The starting design is a 125-residue nanobody modelled against a C-C motif chemokine from a cartilaginous fish (Chondrichthyes).

Target: MSALRKLVVTLLFSMLMLNMLDDSAFALDCCLRYSNKRLPFRLISGYVQQQSNEICDIDAIVFYTVGDQAICANPDSRWVKVALKLMSKKLEEMSLD

Starting nanobody: EVQLVESGGGLVQPGGSLRLSCAASGVTFSDNIMGWFRQAPGKGREFVATHLEIGGRDRTNYADSVKGRFTISRDNAGNSVYLQMNSLRAEDTAVYYCLFAEADYEYGYLFASYWGQGTQVTVSS

Here is the predicted structure of the unmutated complex.
């Protein structure tokens, strides 16, 4: 049995599992409201931008902490804008050769 | 542990009405969403209506296809949500699923969501 056949079977099985998981209603991974906590930049491991939808009907920045916590932030607040600028600058520095 | 109990489905003629109920038990209250999705045969689940309770204030959202015909309401004492469905049409035929989801108190992110087993609504002449 070739490695290619094993790879194809594994990929097909994974795709089937993903389809079975997402065939129903959307899994709710979104911000319902903004946290009143400000997050120190050193604790931010990443972020995702949320656009409002029928379930979570606000725009938000979802900050992920180094401890795998998701924290909902107001995109219009000054500390969030500063944090996003600092993250963009950090990524630019990492790409310099 | 959260449990959702749905009721009120049935067979109804076009233009008729039904009232769906969903009771949630086993929850400690926080900011939350209750609502209804539906699934017709061979389709994915689609949004119908939600009621959001955030900081003692509420909001409702409706799918365009049900606006003016369906009304969501809520009994916060019993953690129950209701869907009044008026002017029913054949295209409203589906299994209707109750949703309950809640946010973490401090972070605002949804940390848990729960679905009922569904109740059948059939609109046929």
């Amino acid at each position: 049995m070739s490695a290619l056949r094993k790879l194809v079977v594994t990929l097909l099985f994974s795709m089937l599992m993903l389809n079975m998981l997402d065939d129903s209603a959307f899994a709710l991974d979104c911000c319902l409201r903004y946290s009143n906590k400000r997050l120190p930049f050193r604790l931010i491991s990443g972020y995702v931008q949320q656009q409002s939808n029928e379930i979570c009907d606000i725009d938000a920045i979802v900050f992920y902490t180094v401890g795998d916590q998701a924290i909902c932030a107001n995109p219009d607040s000054r500390w969030v804008k500063v944090a996003l600028k600092l993250m963009s600058k950090k990524l630019e520095e990492m790409s310099l050769d | 542990e959260v449990q959702l109990v749905e009721s009120g489905g049935g067979l109804v003629q076009p233009g008729g009405s039904l009232r769906l109920s969903c009771a949630a038990s086993g929850v400690t209250f926080s900011d939350n969403i209750m609502g209804w999705f539906r699934q017709a045969p061979g389709k994915g689940r689609e949004f119908v209506a939600t009621h959001l309770e955030i900081g003692g204030r509420d909001r409702t959202n409706y799918a365009d296809s049900v606006k003016g015909r369906f009304t969501i309401s809520r009994d916060n004492a019993g953690n129950s949500v209701y869907l009044q469905m008026n002017s029913l049409r054949a295209e409203d035929t589906a299994v209707y699923y109750c949703l309950f989801a809640e946010a973490d108190y401090e972070y605002g992110y949804l940390f848990a969501s729960y679905w009922g087993q569904g109740t059948q609504v059939t609109v046929s002449s």

Each chain is numbered sequentially, without an antibody numbering scheme. Every structure here is computed, and every gain or loss is an estimate rather than a measurement.

The nanobody lays CDR3 along the target loop containing the paired cysteines C30 and C31, and reaches the target strand bearing A70, I71 and C72. CDR1 and CDR2 gather around target L32 and R33, while framework residues F37 and F47 meet target I55 and E54, respectively. Each design is compared with its parent, the best sequence so far.

## Design 1: Y109R

Y109R scores far below the parent. In CDR3, Y109 lies against target D29, C30, C31, V62, A70 and C72 and hydrogen-bonds to the D29 backbone. Arginine yields no reliable pose, perhaps because a flexible, charged side chain suits this largely nonpolar patch poorly.

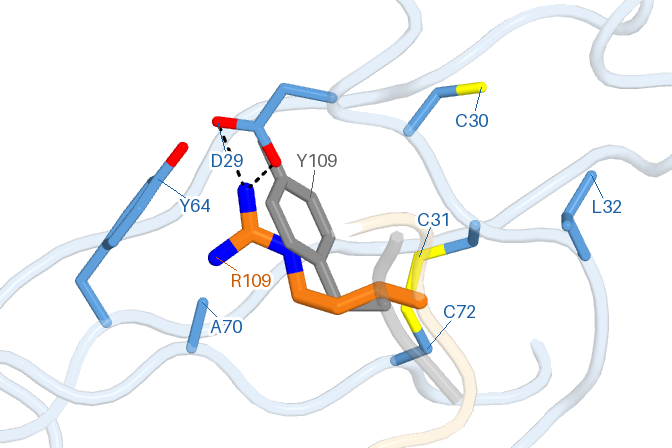
Y109R with the old side chain in gray, the new one in orange and target residues, including D29, C30, C31 and C72, in blue. Only one of the repeated predictions is pictured each time, with dashes for its possible hydrogen bonds; only those that persist from model to model count as bonds in the text.

## Design 2: Y109S

The predicted effect of Y109S is strongly negative, and the complex cannot be modelled with confidence. Serine retains a hydroxyl but is probably too short to cover the surface beneath the tyrosine ring.

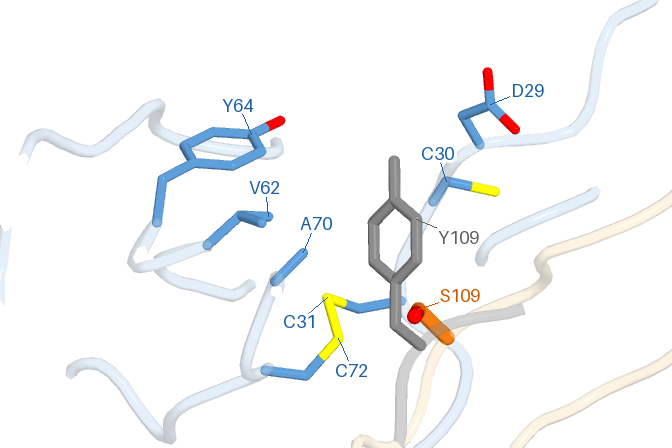
Y109S beside target C30, C31, V62 and A70.

## Design 3: Y109I

Y109I underperforms badly in silico, with no dependable pose. Isoleucine is nonpolar but branched and shorter than tyrosine, so hydrophobicity alone appears insufficient at the target's cysteine patch.

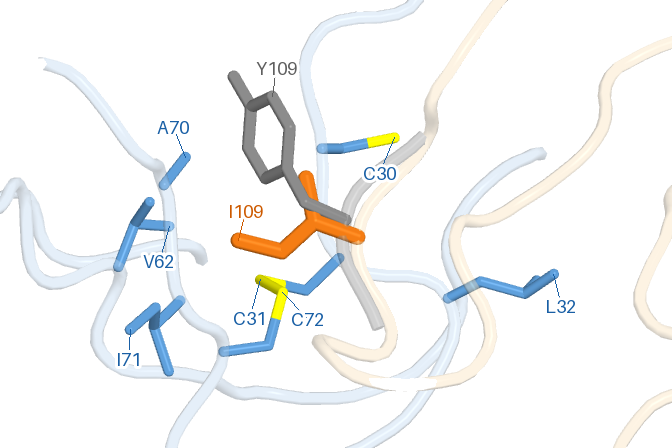
Y109I laid onto the parent's pose, near target C30, C31, V62 and C72.

## Design 4: Y109T

With Y109T, the modelled interaction gets much weaker and the placement is uncertain. Threonine offers a hydroxyl and a methyl group but, like the preceding replacements, lacks a broad aromatic face.

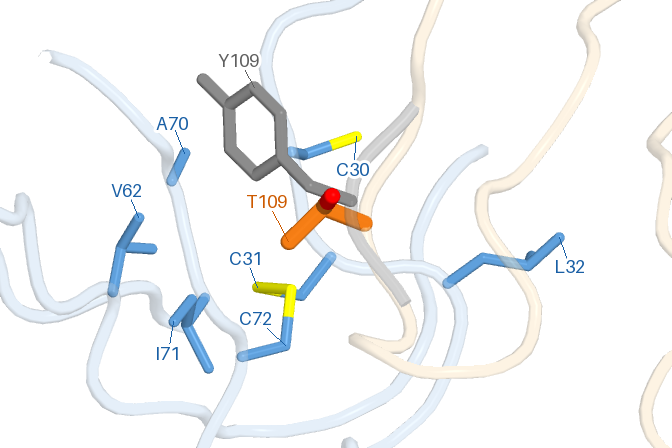
Y109T superimposed on the parent's pose, with target C30, C31, A70 and C72.

## Design 5: E106L

E106L scores below the parent. In CDR3, E106 rests against target K37, forms a salt bridge with it and hydrogen-bonds through its backbone to target S35. Leucine cannot pair with the lysine's charge, a plausible cause, although no trustworthy pose is available to check.

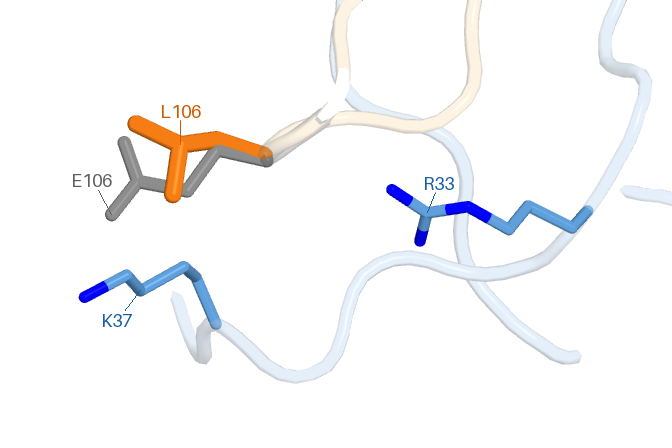
E106L near target R33 and K37.

## Design 6: N32L

N32L has a large negative predicted effect and leaves the pose unresolved. This CDR1 asparagine only grazes target L32, so its contacts do not explain the loss. It may help shape the nanobody's own loop.

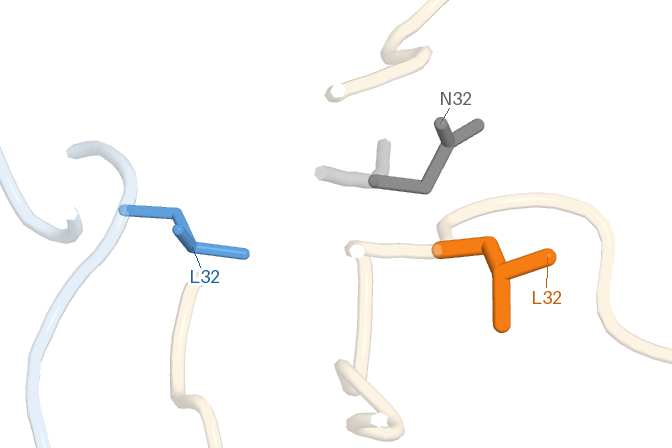
The nanobody's N32L replacement beside target L32.

## Design 7: G108E

G108E falls far below the parent, without a credible pose. The backbone of G108, in CDR3, hydrogen-bonds to the backbone of target L32 and R33. Such a close approach may leave no room for a side chain.

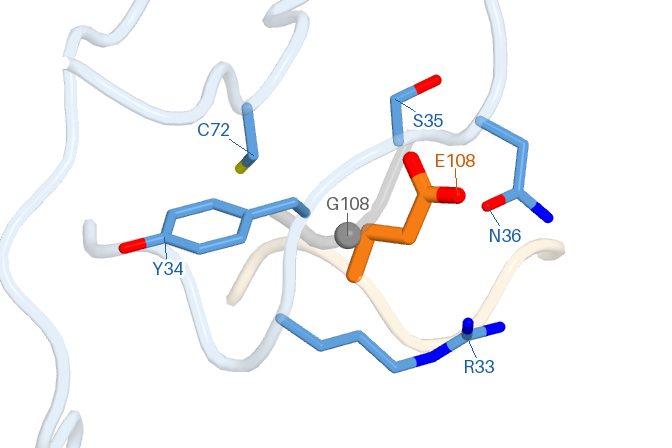
G108E with target R33, Y34, S35 and C72.

## Design 8: D31W

The modelled interaction is much weaker with D31W. In CDR1, D31 forms a salt bridge with target R33. Tryptophan removes the charge and adds considerable bulk; with no settled pose, these effects cannot be separated.

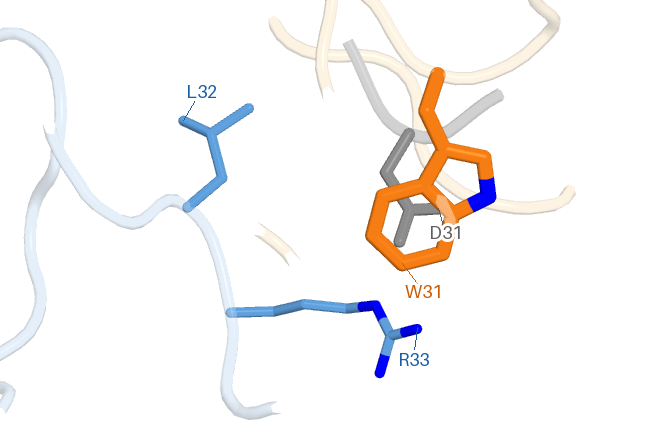
D31W near target L32 and R33.

## Design 9: I33L

I33L underperforms in silico. The CDR1 isoleucine nestles against target L32 and I55, whereas leucine only brushes I55. Nanobody Y105 gains contact with target R33, but the D31 salt bridge disappears, and nanobody I54 and A103 lose their packing against target L32. Moving a side-chain branch seems enough to disturb the neighboring fit.

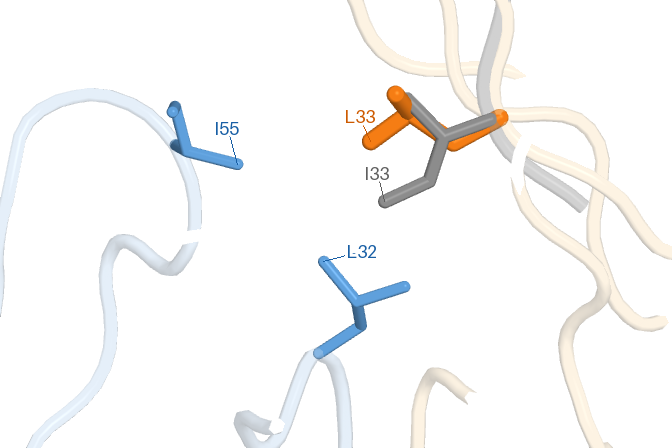
I33L with target L32 and I55, the parent laid onto the new pose.

## Design 10: D31V

D31V scores below the parent and gives no reliable pose. Valine also forfeits the salt bridge to target R33, but costs less than tryptophan. This suggests that both charge and size matter in this parent.

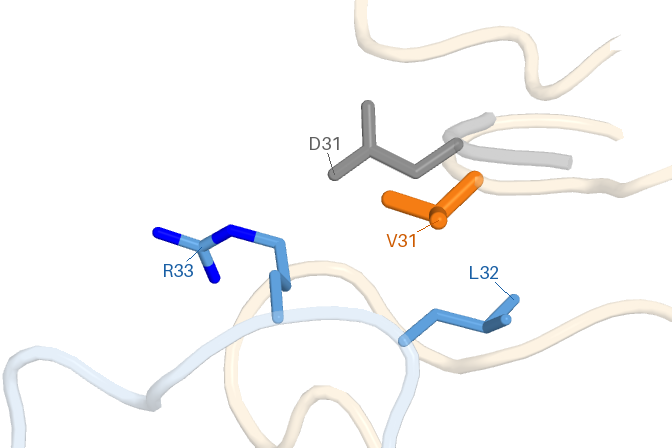
D31V alongside target L32 and R33.

## Design 11: G108L

The predicted effect of G108L is sharply negative, again without a dependable placement. Nonpolar leucine fares poorly, as charged glutamate does, which points to crowding where the backbone meets target L32 and R33.

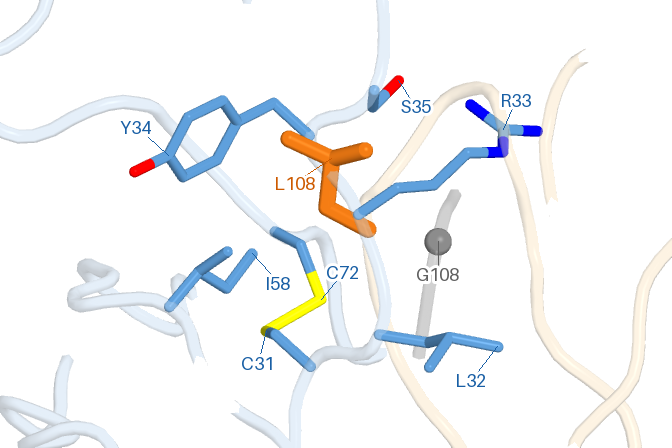
G108L laid onto the parent's pose, among target C31, L32, R33 and I58.

## Design 12: Y107S

Y107S outperforms the parent in silico and is carried forward. The CDR3 tyrosine contacts target Q69 and I71 and forms a backbone-to-backbone hydrogen bond with target C72. Serine gives up Q69 but keeps the rest. The ring thus appears dispensable, though the contacts do not show why removing it helps.

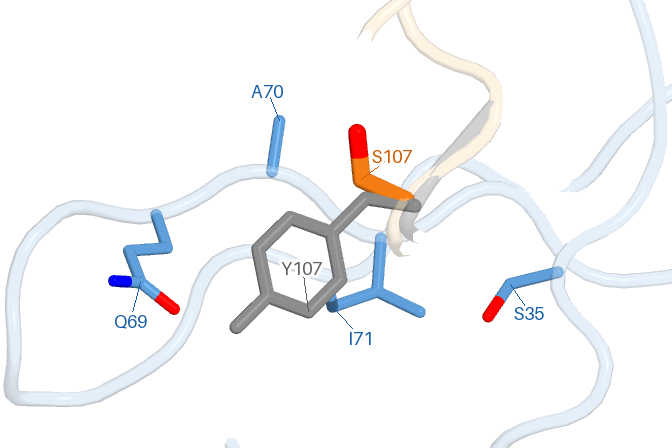
Y107S with target S35, Q69, A70 and I71.

## Design 13: G108D

G108D scores far below the new parent, and its pose is uncertain. Even a short acidic side chain beside target R33 does not substitute for glycine. Limited space, or a backbone conformation that favors glycine, would account for every replacement tried here.

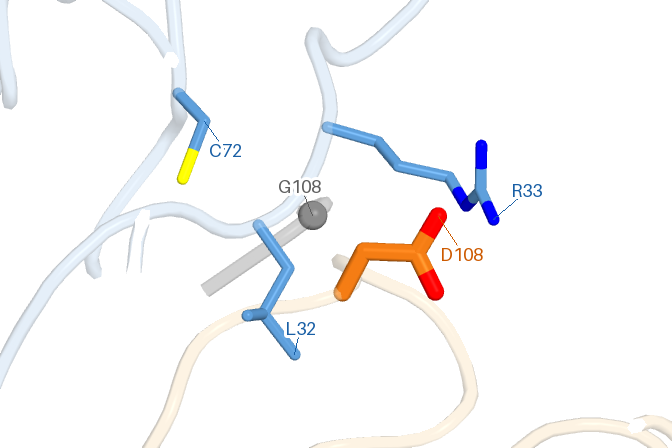
G108D near target L32, R33 and C72.

## Design 14: A103V

With A103V, the modelled interaction gets stronger, and this design joins Y107S in the parent. In CDR3, alanine sits against target L32, yet the larger valine makes only marginal contact with it.

The benefit may therefore be indirect. Nanobody R59 gains a hydrogen bond to the target L32 backbone, Y105 gains one to target R33, and F47 now reaches target I55. Meanwhile, nanobody I33 loses its packing against target I55, and nanobody I54 against target L32. The D31 salt bridge also goes, so it is not required in every arrangement.

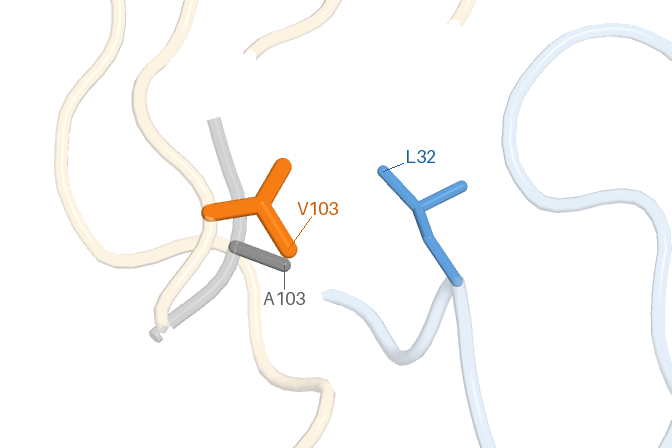
A103V beside target L32.

## Design 15: Y109F

Y109F underperforms the parent in silico. Phenylalanine covers the same target residues as tyrosine, supporting the importance of the ring. Elsewhere, nanobody V103 gains packing against target L32, while Y105 loses its side-chain hydrogen bond to target R33. Y109 makes no hydrogen bond to the target in this parent, so the hydroxyl's advantage has no direct explanation in the contacts.

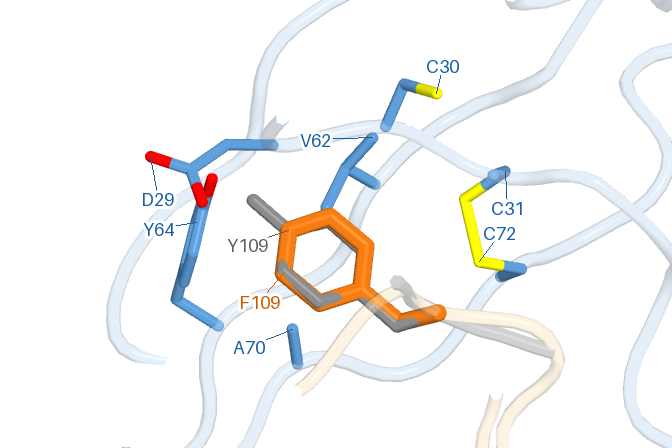
Y109F with target D29, C30, C31, V62, A70 and C72.

## Design 16: S107P

S107P has a strongly negative predicted effect, and no convincing pose emerges. Serine, like tyrosine before it, touches target I71 and pairs its backbone with target C72. Proline lacks an amide hydrogen and constrains the backbone, either of which could disrupt that pairing.

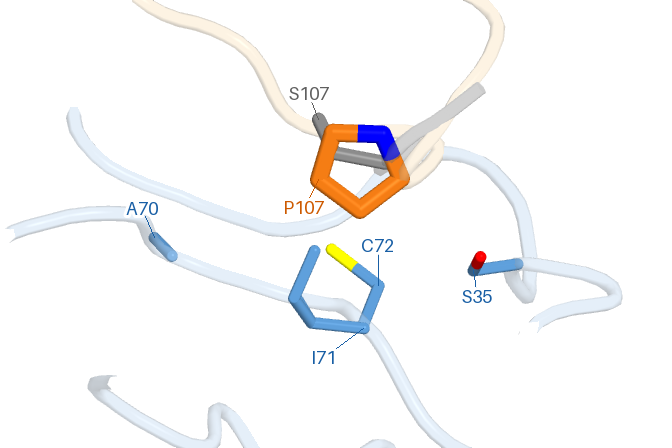
S107P superimposed on the parent's pose, near target A70, I71 and C72.

## Design 17: Y105I

The modelled interaction becomes far weaker with Y105I. In CDR3, Y105 lies against target R33 and hydrogen-bonds to it through both backbone and side chain. Isoleucine hardly reaches the arginine, suggesting that tyrosine's long, flat, polar-tipped side chain suits this partner better.

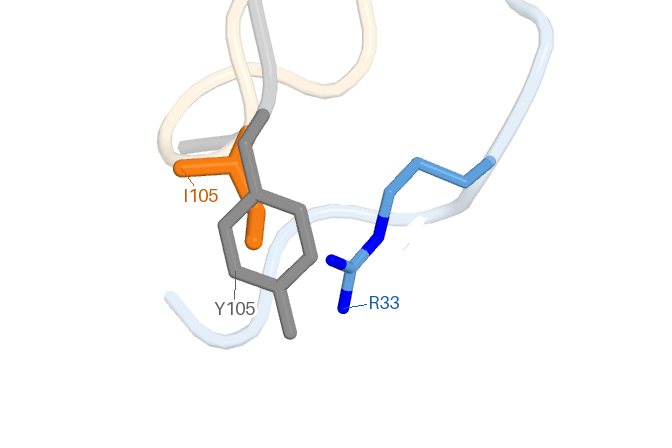
Y105I next to target R33.

## Design 18: L110V

L110V scores above the parent and is retained. At this CDR3 position, valine preserves leucine's packing against target L28 and L32 and its backbone hydrogen bond with target C30, while nanobody L99 loses contact with L28. No new contact explains the gain; valine's preference for an extended backbone may help.

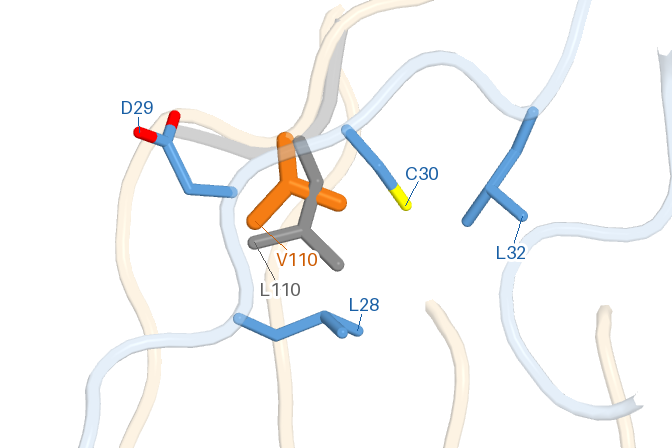
L110V with target L28, D29, C30 and L32.

## What the target favors

The best design combines A103V, Y107S and L110V. It scores far above the starting nanobody, and its interface is predicted with confidence.

Final nanobody: EVQLVESGGGLVQPGGSLRLSCAASGVTFSDNIMGWFRQAPGKGREFVATHLEIGGRDRTNYADSVKGRFTISRDNAGNSVYLQMNSLRAEDTAVYYCLFAEVDYESGYVFASYWGQGTQVTVSS

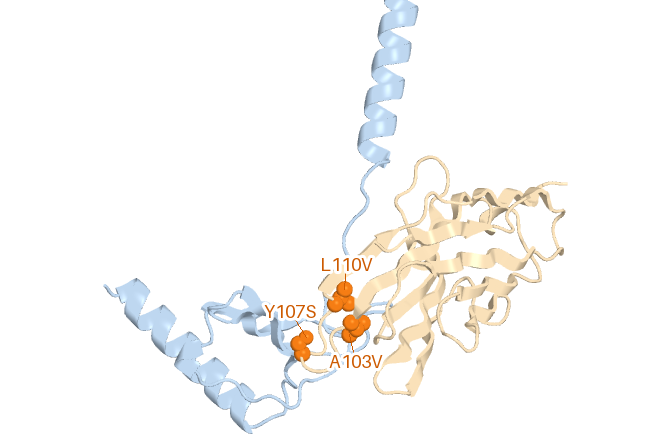
The final complex, with the target in pale blue, the nanobody in pale orange and the replaced side chains as orange spheres.

The predictions favor a CDR3 whose backbone pairs closely with the target: position 107 with C72, glycine 108 with L32 and R33, and position 110 with C30. Serine at 107 and valine at 110 serve better than the larger originals. Large side chains belong at 109, where tyrosine covers the target's cysteines, V62 and A70, and at 105, where tyrosine engages target R33.

Around this core, the models prefer valine at nanobody position 103 and, in the starting background, isoleucine at 33, asparagine at 32 and acidic residues at 31 and 106, although the salt bridges from those acids are absent in the final model. Nanobody F37, F47, R59 and W115 extend the interface to target I55, E54, D57 and F26, but their preferences are untested.

The predictions argue most strongly against adding a side chain at 108, placing proline at 107, removing the aromatic ring at 105 or 109, and putting leucine at 32 or tryptophan at 31.